# Fitting a minibinder to a Mycoplasma IscU-like domain protein

The site on this IscU-like domain protein from Mycoplasma posed a problem of mixed chemistry. Its helices and loops set aromatic and aliphatic side chains beside charges and exposed backbone. A partner had to cover nonpolar surface while compensating any polar groups it stripped of water.

Target sequence: MIYQDLIYKLAFLDKFSSLLEEKEDLNLVDFKSCQHYISFQCELNPLIEKIKLSCKGCILFRASSNAICLEIEGKSKEEALKITKKFLDMLDGKYERAEEISEKYLELFWKFQYSTTRKECLKSGAQEILNYLLSK

Starting minibinder, 79 residues: LLDLIRELEENGGSETKQEVAQRFLEAVGNGEEEVSVEFEDEEDKDDFLDLIFQLLMEQKGVSQEEKFRLFMLVKRNVQ

The predicted pose of the binder on its target:
């Protein structure tokens, strides 16, 4: 499956990374499943700022986690929760058309709702970000 | 390098796949223009590209922009 170039660019994005992420070297690669590590932190003052993402995994896992961070940076907690849940709902097939997803970095992943194996790579990062935001 | 697919199939282990991927990455990075690999299964191609991605992410002293450039160069040589 050929991904759009923007997906690969997001996979290599380091805007939200910190040097501490490089010390937890998880050298686990499985061709048929995703093994990932993610830690998400941010400050709420009252808008989301200073996002720190430690994210190690496959292309789609890193790309989608960075994509959500791009969409929620500068948003309120409530807006970020809606955005992050929208991504999960999209992958669960709860939208009828791609045009219902106005966030360009979320809509980028529209077609993966039809891929059982790739879908799980995309959902795990979003779920961790959602869990973190809910805990605040 | 045309035998890489054959070696991967015959040996079958993740260590063997990683060694093949590392040699492919080095060949492409060194500018070897006749380097290519073909996959019958699109999922196997995607898994190979994820392995290349992991190898690049583990490299130290290389910017993420250069890693992206190298990845896209490798992708052009995977069929």
């Amino acid at each position: 499956m050929i991904y759009q170039d923007l997906i690969y660019k997001l996979a290599f994005l380091d805007k939200f990374s910190s040097l501490l992420e490089e010390k937890e070297d998880l050298n686990l690669v499985d061709f048929k499943s995703c093994q990932h590590y993610i830690s998400f932190q941010c400050e709420l003052n009252p808008l989301i700022e200073k996002i720190k993402l430690s994210c190690k995994g496959c292309i789609l896992f890193r790309a989608s986690s960075n994509a959500i961070c791009l969409e929620i940076e500068g948003k309120s907690k409530e807006e970020a929760l809606k955005i992050t849940k929208k991504f999960l709902d999209m992958l669960d097939g709860k939208y009828e058309r791609a045009e219902e997803i106005s966030e360009k970095y979320l809509e980028l992943f529209w077609k993966f709702q039809y891929s059982t194996t790739r879908k799980e790579c995309l959902k795990s990062g979003a779920q961790e970000i959602l869990n973190y935001l809910l805990s605040k | 390098l045309l035998d890489l697919i054959r070696e991967l199939e015959e040996n079958g282990g993740s260590e063997t796949k990683q060694e093949v991927a590392q040699r492919f990455l080095e060949a492409v990075g060194n500018g070897e223009e006749e380097v290519s690999v073909e996959f019958e299964d699109e999922e196997d191609k995607d898994d190979f590209l994820d392995l290349i991605f992991q190898l690049l992410m583990e490299q130290k002293g290389v910017s993420q922009e250069e890693k992206f450039r190298l990845f896209m160069l490798v992708k052009r040589n995977v069929q």

All structures and outcomes here were computed rather than measured, so every effect on binding is a prediction. The binder met the target mainly through its third and fourth helices. A script chose the swaps, and each variant was compared with the baseline, the best design up to that point. Swaps were carried forward only when the variant improved on it.

## F53V

Binder Phe53, in helix 3, lay against target Ala11, Phe12, Cys58, Ile59 and Arg62. Where F53V was made, predicted affinity dropped steeply. Valine reached only Phe12 and Ile59 of that group, and the binder shifted on the target. The short side chain probably could not fill the space left by the ring.

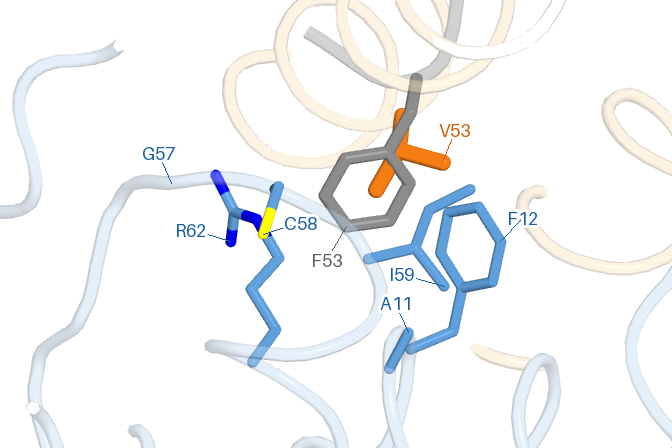
F53V near target Ala11, Phe12, Ile59 and Arg62, with the old side chain gray, the new one orange and target residues blue. Here and below, any dashes link polar atoms that lie close in one sampled model; a bond that most other predictions lack is treated as absent in the text.

## E58K and F71M

Binder Glu58, in helix 3, grazed target Asn27, while Phe71, in helix 4, met target Tyr8, Phe12 and Ile59. Together, E58K and F71M made little difference to predicted binding. The lysine touched target Leu28, and the methionine kept Tyr8 and Phe12. Binder Lys75 also gained contacts, including a salt bridge to target Asp5. Methionine seemed an adequate nonpolar substitute, although those gains could have masked a cost.

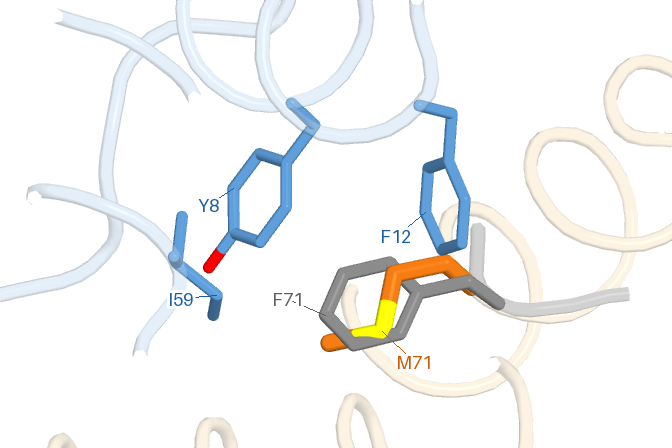
F71M beside target Tyr8, Phe12 and Ile59.

## F48W

Binder Phe48, in helix 3, had no lasting contact with the target. The computed effect of F48W on binding was a reduction. Tryptophan made no steady contact either, but binder Gln54 lost its hydrogen bond to target Gly57, and binder Glu58 paired with target Lys56. The larger ring may have acted indirectly, by disturbing the seating of the helix.

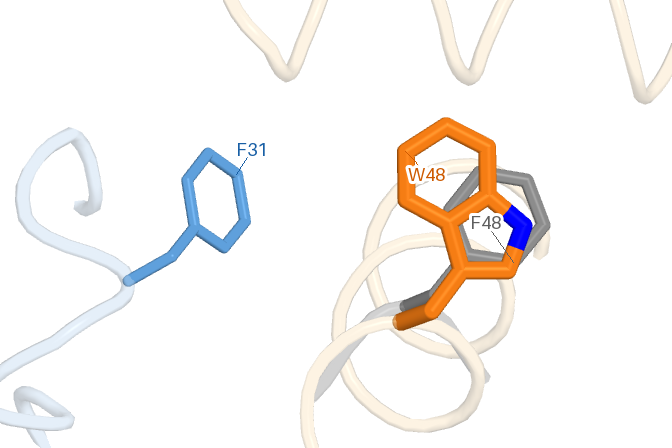
F48W with target Phe31.

## K67Y

Binder Lys67, in helix 4, rested against target Phe12. With K67Y, predicted affinity fell sharply. No reliable arrangement of the complex emerged, so the cause remained uncertain. A rigid ring may have been unable to fit where lysine's flexible hydrocarbon stem had lain.

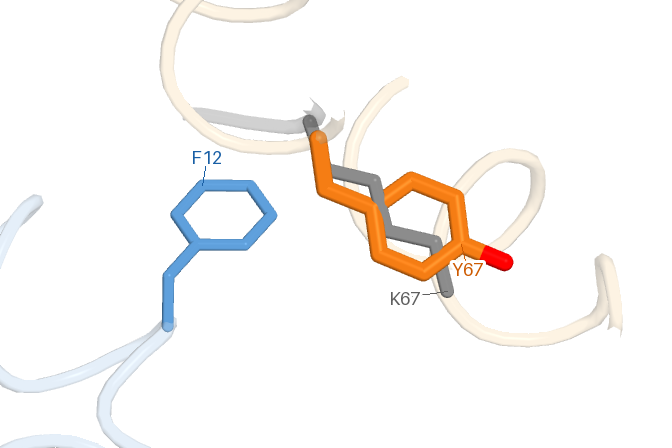
K67Y beside target Phe12.

## F71A

The ring of binder Phe71 spanned target Tyr8, Phe12 and Ile59. F71A rendered the modelled binder far less sticky, and it could not be placed on the target with confidence. Since methionine had been tolerated alongside E58K, the position probably needed nonpolar bulk more than aromaticity, and a methyl group supplied too little.

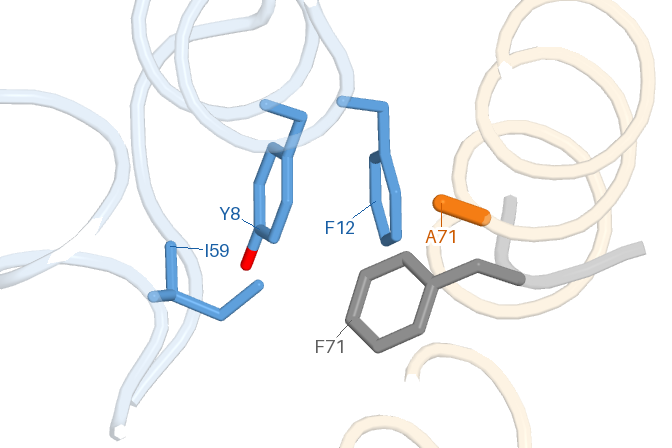
F71A with target Tyr8, Phe12 and Ile59.

## E43M and F68I

Binder Glu43, in helix 3, brushed target Arg118, and Phe68, in helix 4, covered target Tyr8, Lys9 and Phe12. Where E43M and F68I were made, predicted affinity declined. The methionine met target Thr117, the isoleucine retained only Phe12, and binder Met57 parted from target Arg62. Reduced coverage of the target helix was a plausible cause, but neither swap was tested alone.

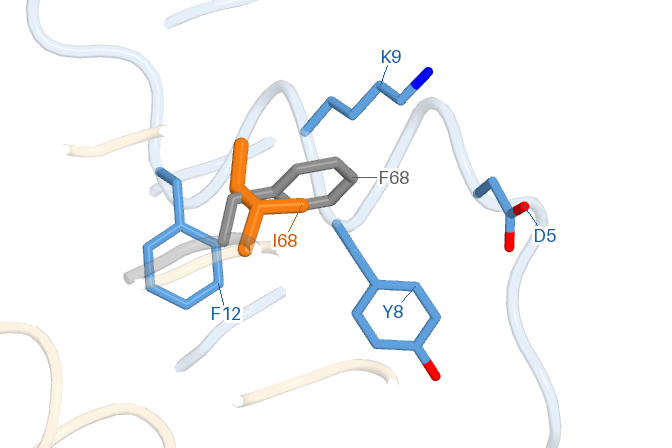
F68I near target Asp5, Tyr8, Lys9 and Phe12.

## K75R

Binder Lys75, in helix 4, leaned on target Tyr8. The K75R variant was predicted to bind about as well as the baseline. Arginine kept that packing and added a hydrogen bond to the same tyrosine. Such a bond replaces bonds to water, which may explain why it brought no clear gain.

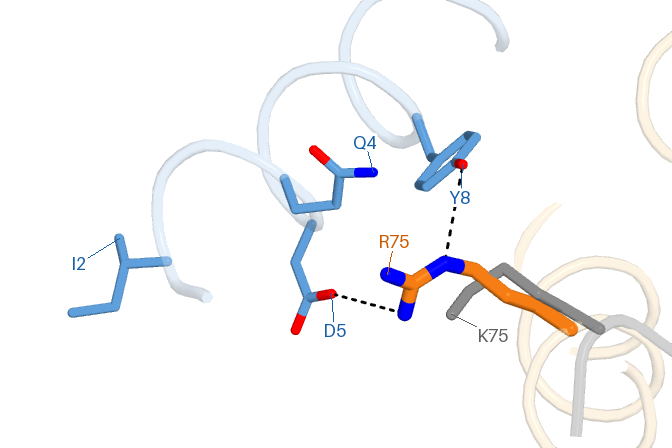
K75R among target Ile2, Gln4, Asp5 and Tyr8.

## D47Y

Binder Asp47, in helix 3, touched target Phe31 and formed a salt bridge with target Arg118. Judged against the baseline, the computed effect of D47Y was roughly neutral. Tyrosine lay against target Phe31 and Lys32, while the bridges from binder positions 46 and 47 to Arg118 disappeared. New packing may have offset the lost charge pairing.

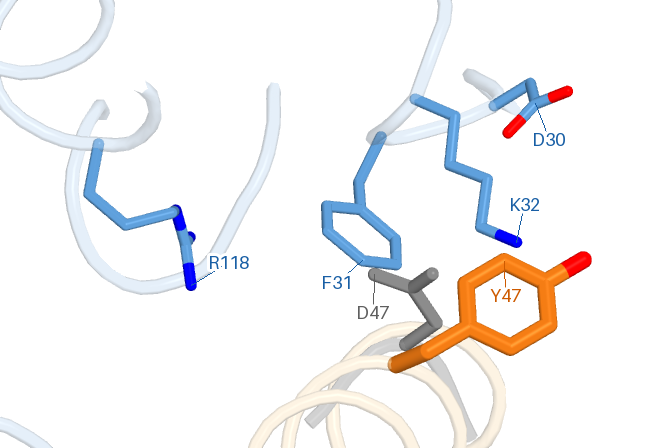
D47Y near target Phe31, Lys32 and Arg118.

## K67E

This swap reversed the charge of binder Lys67, the neighbor of target Phe12. With K67E, expected affinity fell a long way. Glutamate still touched the ring, but binder Met57 and Met72 lost hold of target Arg62 and Tyr8, respectively. Taken with K67Y, this suggested that lysine's positive charge, its long flexible stem, or both mattered here.

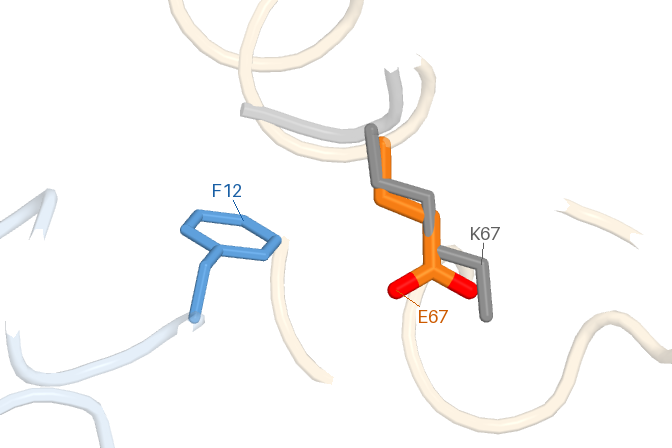
K67E beside target Phe12.

## Q64K

Binder Gln64, in helix 4, hydrogen-bonded to the backbone of target Phe12 and touched target Asp14. Q64K left the modelled binder much less sticky. Lysine formed a salt bridge with Asp14, but gave up the backbone bond and brought its charge close to target Arg62. Binder Met57 lost contact with that arginine, and binder Gln54 lost its bond to target Gly57. Repulsion and these losses probably outweighed the new ion pair.

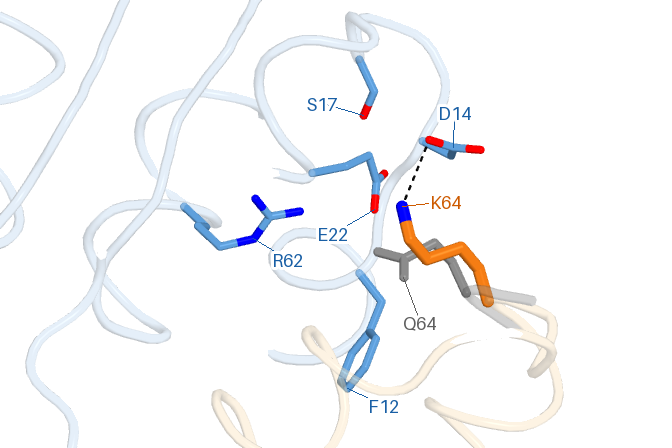
Q64K near target Phe12, Asp14 and Arg62.

## Q64Y

Binder Gln64, with its bond to the target Phe12 backbone, was next exchanged for tyrosine. Where Q64Y was made, predicted affinity was essentially preserved. The bond vanished again, but the ring spread across target Phe12, Leu13 and Asp14. Broader packing by an uncharged side chain could apparently stand in for it.

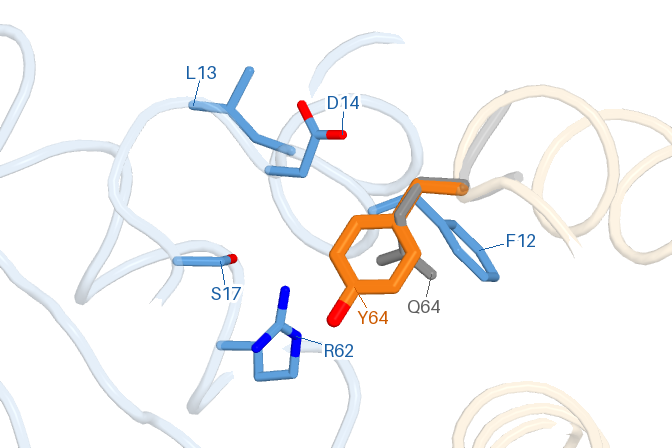
Q64Y near target Phe12, Leu13 and Asp14.

## E42I and Q54E

In binder helix 3, Glu42 had no regular partner on the target, whereas Gln54 hydrogen-bonded to the backbone of target Gly57. E42I and Q54E together made predicted binding worse. Neither new residue held a steady contact, and binder Asp50 lost its bond and packing with target Ile59. Unlike glutamine, charged glutamate cannot donate a hydrogen bond, a likely explanation, although E42I may have contributed.

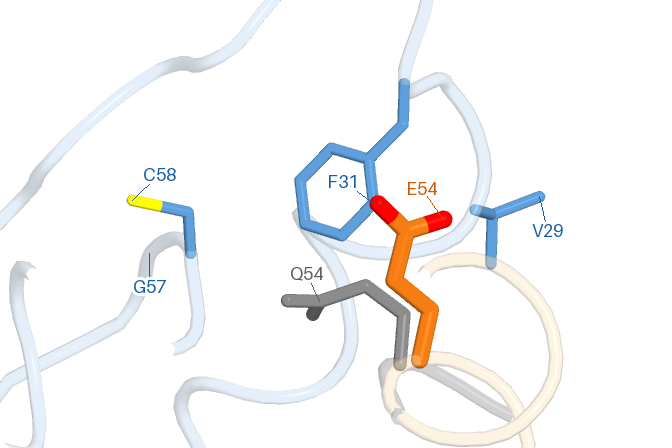
Q54E near target Phe31, Gly57 and Cys58.

## F53I

Binder Phe53 sat among target Ala11, Phe12, Cys58, Ile59 and Arg62. The computed effect of F53I on binding was a large reduction, and no dependable pose was found. Isoleucine and valine are both nonpolar and branched near the backbone, so their shared outcome suggested that the ring's reach and flat shape mattered beyond hydrophobicity.

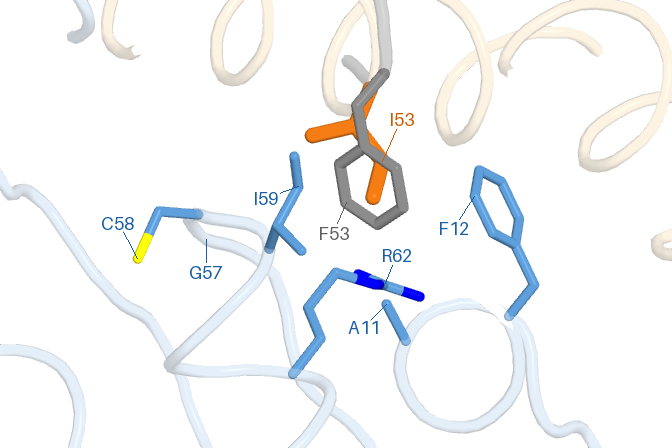
F53I among target Ala11, Phe12, Cys58, Ile59 and Arg62.

## L49D

Binder Leu49, in helix 3, only skimmed target Ile59. With L49D, predicted affinity fell. Aspartate made glancing contact with target Tyr8 and Ile59, too small a change to explain the result. A charge partly shielded from water beside these side chains may have been costly.

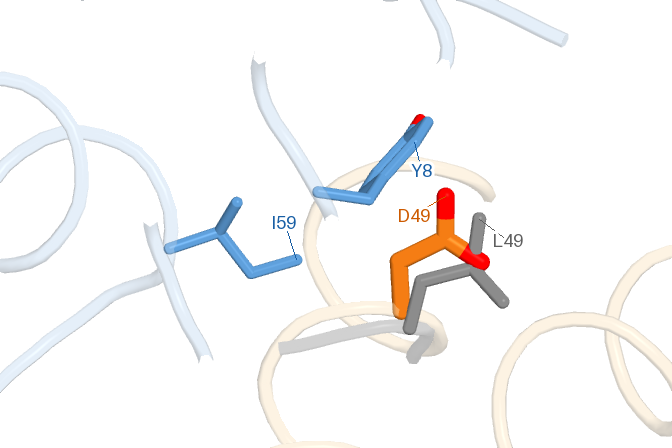
L49D beside target Tyr8 and Ile59.

## D50E

Binder Asp50, in helix 3, lay against target Cys58 and Ile59 and hydrogen-bonded to the latter's backbone. D50E rendered the modelled binder stickier, and this variant became the baseline. Glutamate kept the same contacts. Nearby, binder Asp47 gained a salt bridge to target Lys32 and binder Gln54 reached target Phe31, while binder Phe53 left Cys58. The extra methylene may have preserved the backbone bond while letting the helix settle more favorably.

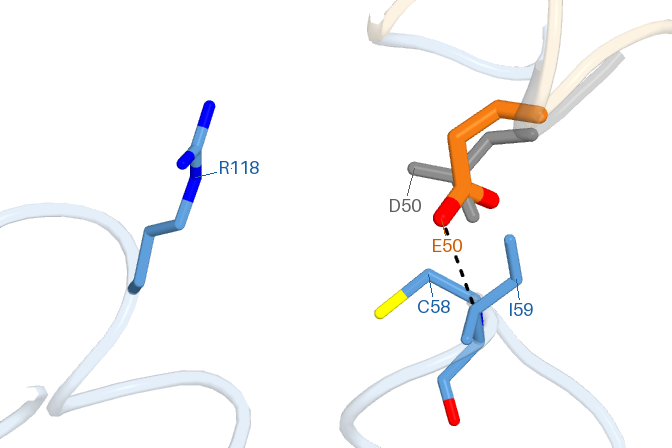
D50E near target Cys58, Ile59 and Arg118.

## E15M and D46V

Binder Glu15, in a loop, had no persistent target contact. In the new baseline, binder Asp46, in helix 3, touched target Met1, bonded to its backbone and paired with target Arg118. Where E15M and D46V were made, predicted affinity climbed, and both were carried forward.

Valine nestled against target Met1, Ile2 and Tyr3, while the new methionine found no steady partner. Some packing lapsed elsewhere, including that of binder Phe71 on target Ile59. Nonpolar contact with the start of the target chain plausibly drove the gain, but the swaps were not separated.

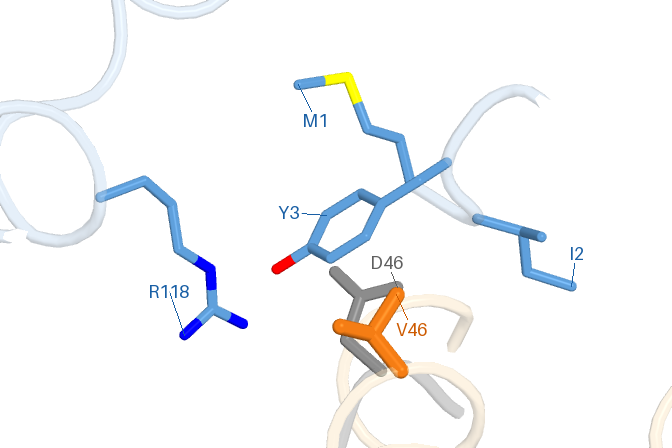
D46V near target Met1, Ile2, Tyr3 and Arg118.

## F68M and K75H

Binder Phe68 covered target Tyr8, Lys9 and Phe12, and binder Lys75 now paired with target Asp5 as well as touching Tyr8. The variant bearing F68M and K75H was predicted to bind worse. Methionine lost target Tyr8, while histidine touched target Ile2 and Tyr8 but formed no salt bridge. Either loss could have been responsible, though the lost tyrosine contact echoed the variant containing F68I.

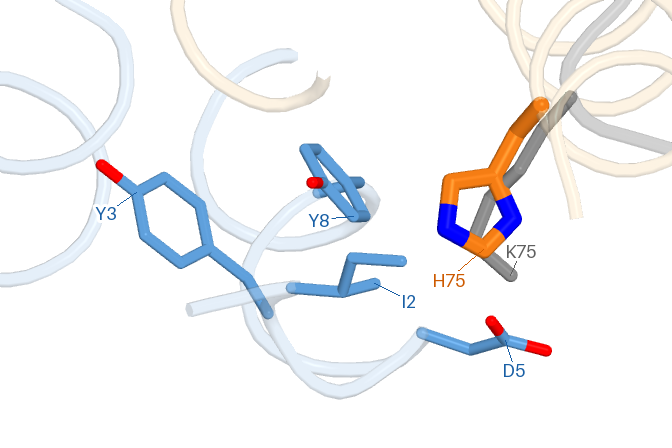
K75H among target Ile2, Tyr3, Asp5 and Tyr8.

## L51I

Binder Leu51, in helix 3, made only faint contact with target Phe31 in this baseline. The computed effect of L51I was about neutral. Isoleucine packed more definitely against the ring, but exchanging isomers probably changed the buried surface too little to matter.

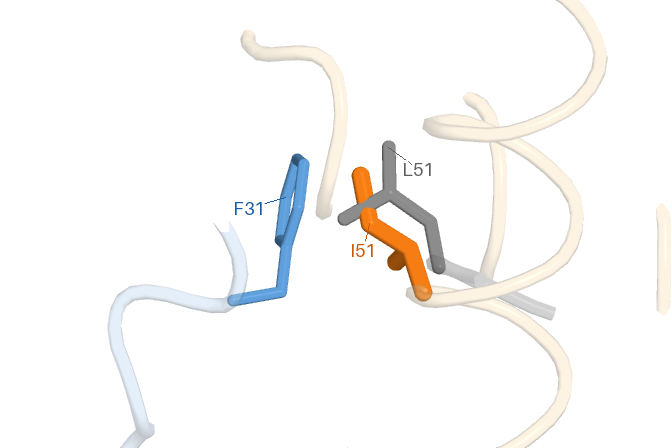
L51I beside target Phe31.

## N30A and N77R

Binder Asn30, in helix 2, and Asn77, in helix 4, both lacked steady target contacts. With N30A and N77R, predicted affinity rose, and both swaps were kept. Neither new residue engaged the target consistently, so contacts did not explain the gain. Alanine and arginine generally suit helices better than asparagine does, and either may have steadied the fold.

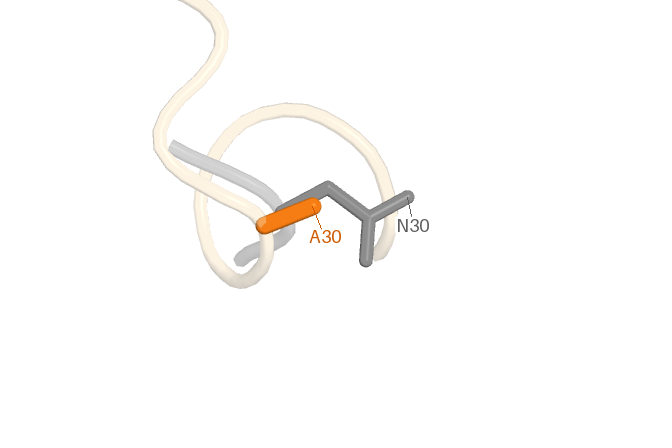
N30A, with no target residue near enough to be drawn.

## The design with E15M, N30A, D46V, D50E and N77R

The best design overall combined these five swaps. It was predicted to bind far better than the starting minibinder, and its interface was modelled with confidence.

Final sequence: LLDLIRELEENGGSMTKQEVAQRFLEAVGAGEEEVSVEFEDEEDKVDFLELIFQLLMEQKGVSQEEKFRLFMLVKRRVQ

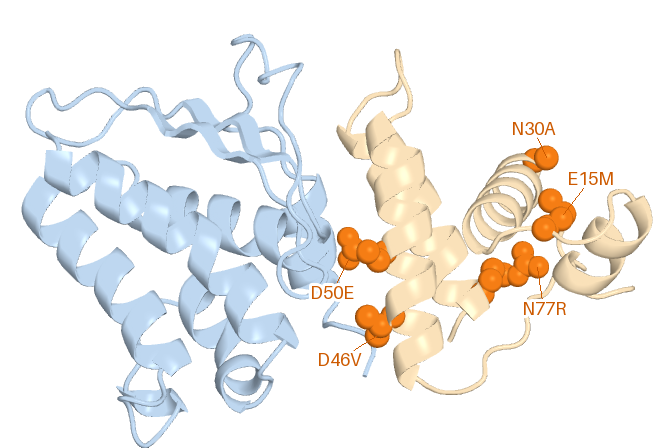
The whole final complex, with the target pale blue, the binder pale orange and side chains that differ from the start as orange spheres.

## What the target asked of a binder

The predictions favored broad nonpolar coverage of target Tyr8, Phe12 and Ile59. On the binder, this meant phenylalanine at 53, a large nonpolar residue at 71, lysine at 67 and probably phenylalanine at 68, which was changed only in paired swaps.

Around that center, they favored hydrogen bonds to the target backbone, from binder Glu50 to Ile59 and, less certainly, from binder Gln54 to Gly57. Binder position 64 accepted uncharged glutamine or tyrosine, 75 accepted lysine or arginine, and 47 and 51 tolerated the swaps tried. Valine at 46, facing the target's first residues, was favored in company with binder Met15, as was the helix-friendly pair Ala30 and Arg77 outside the contact surface.

The changes most clearly disfavored in the binder were valine or isoleucine at 53, alanine at 71, tyrosine or glutamate at 67, and lysine at 64, close to target Arg62. Aspartate at 49 and tryptophan at 48 carried lesser penalties. An added hydrogen bond or salt bridge did not by itself ensure tighter predicted binding, since its value appeared to depend on what it displaced and which charges lay nearby.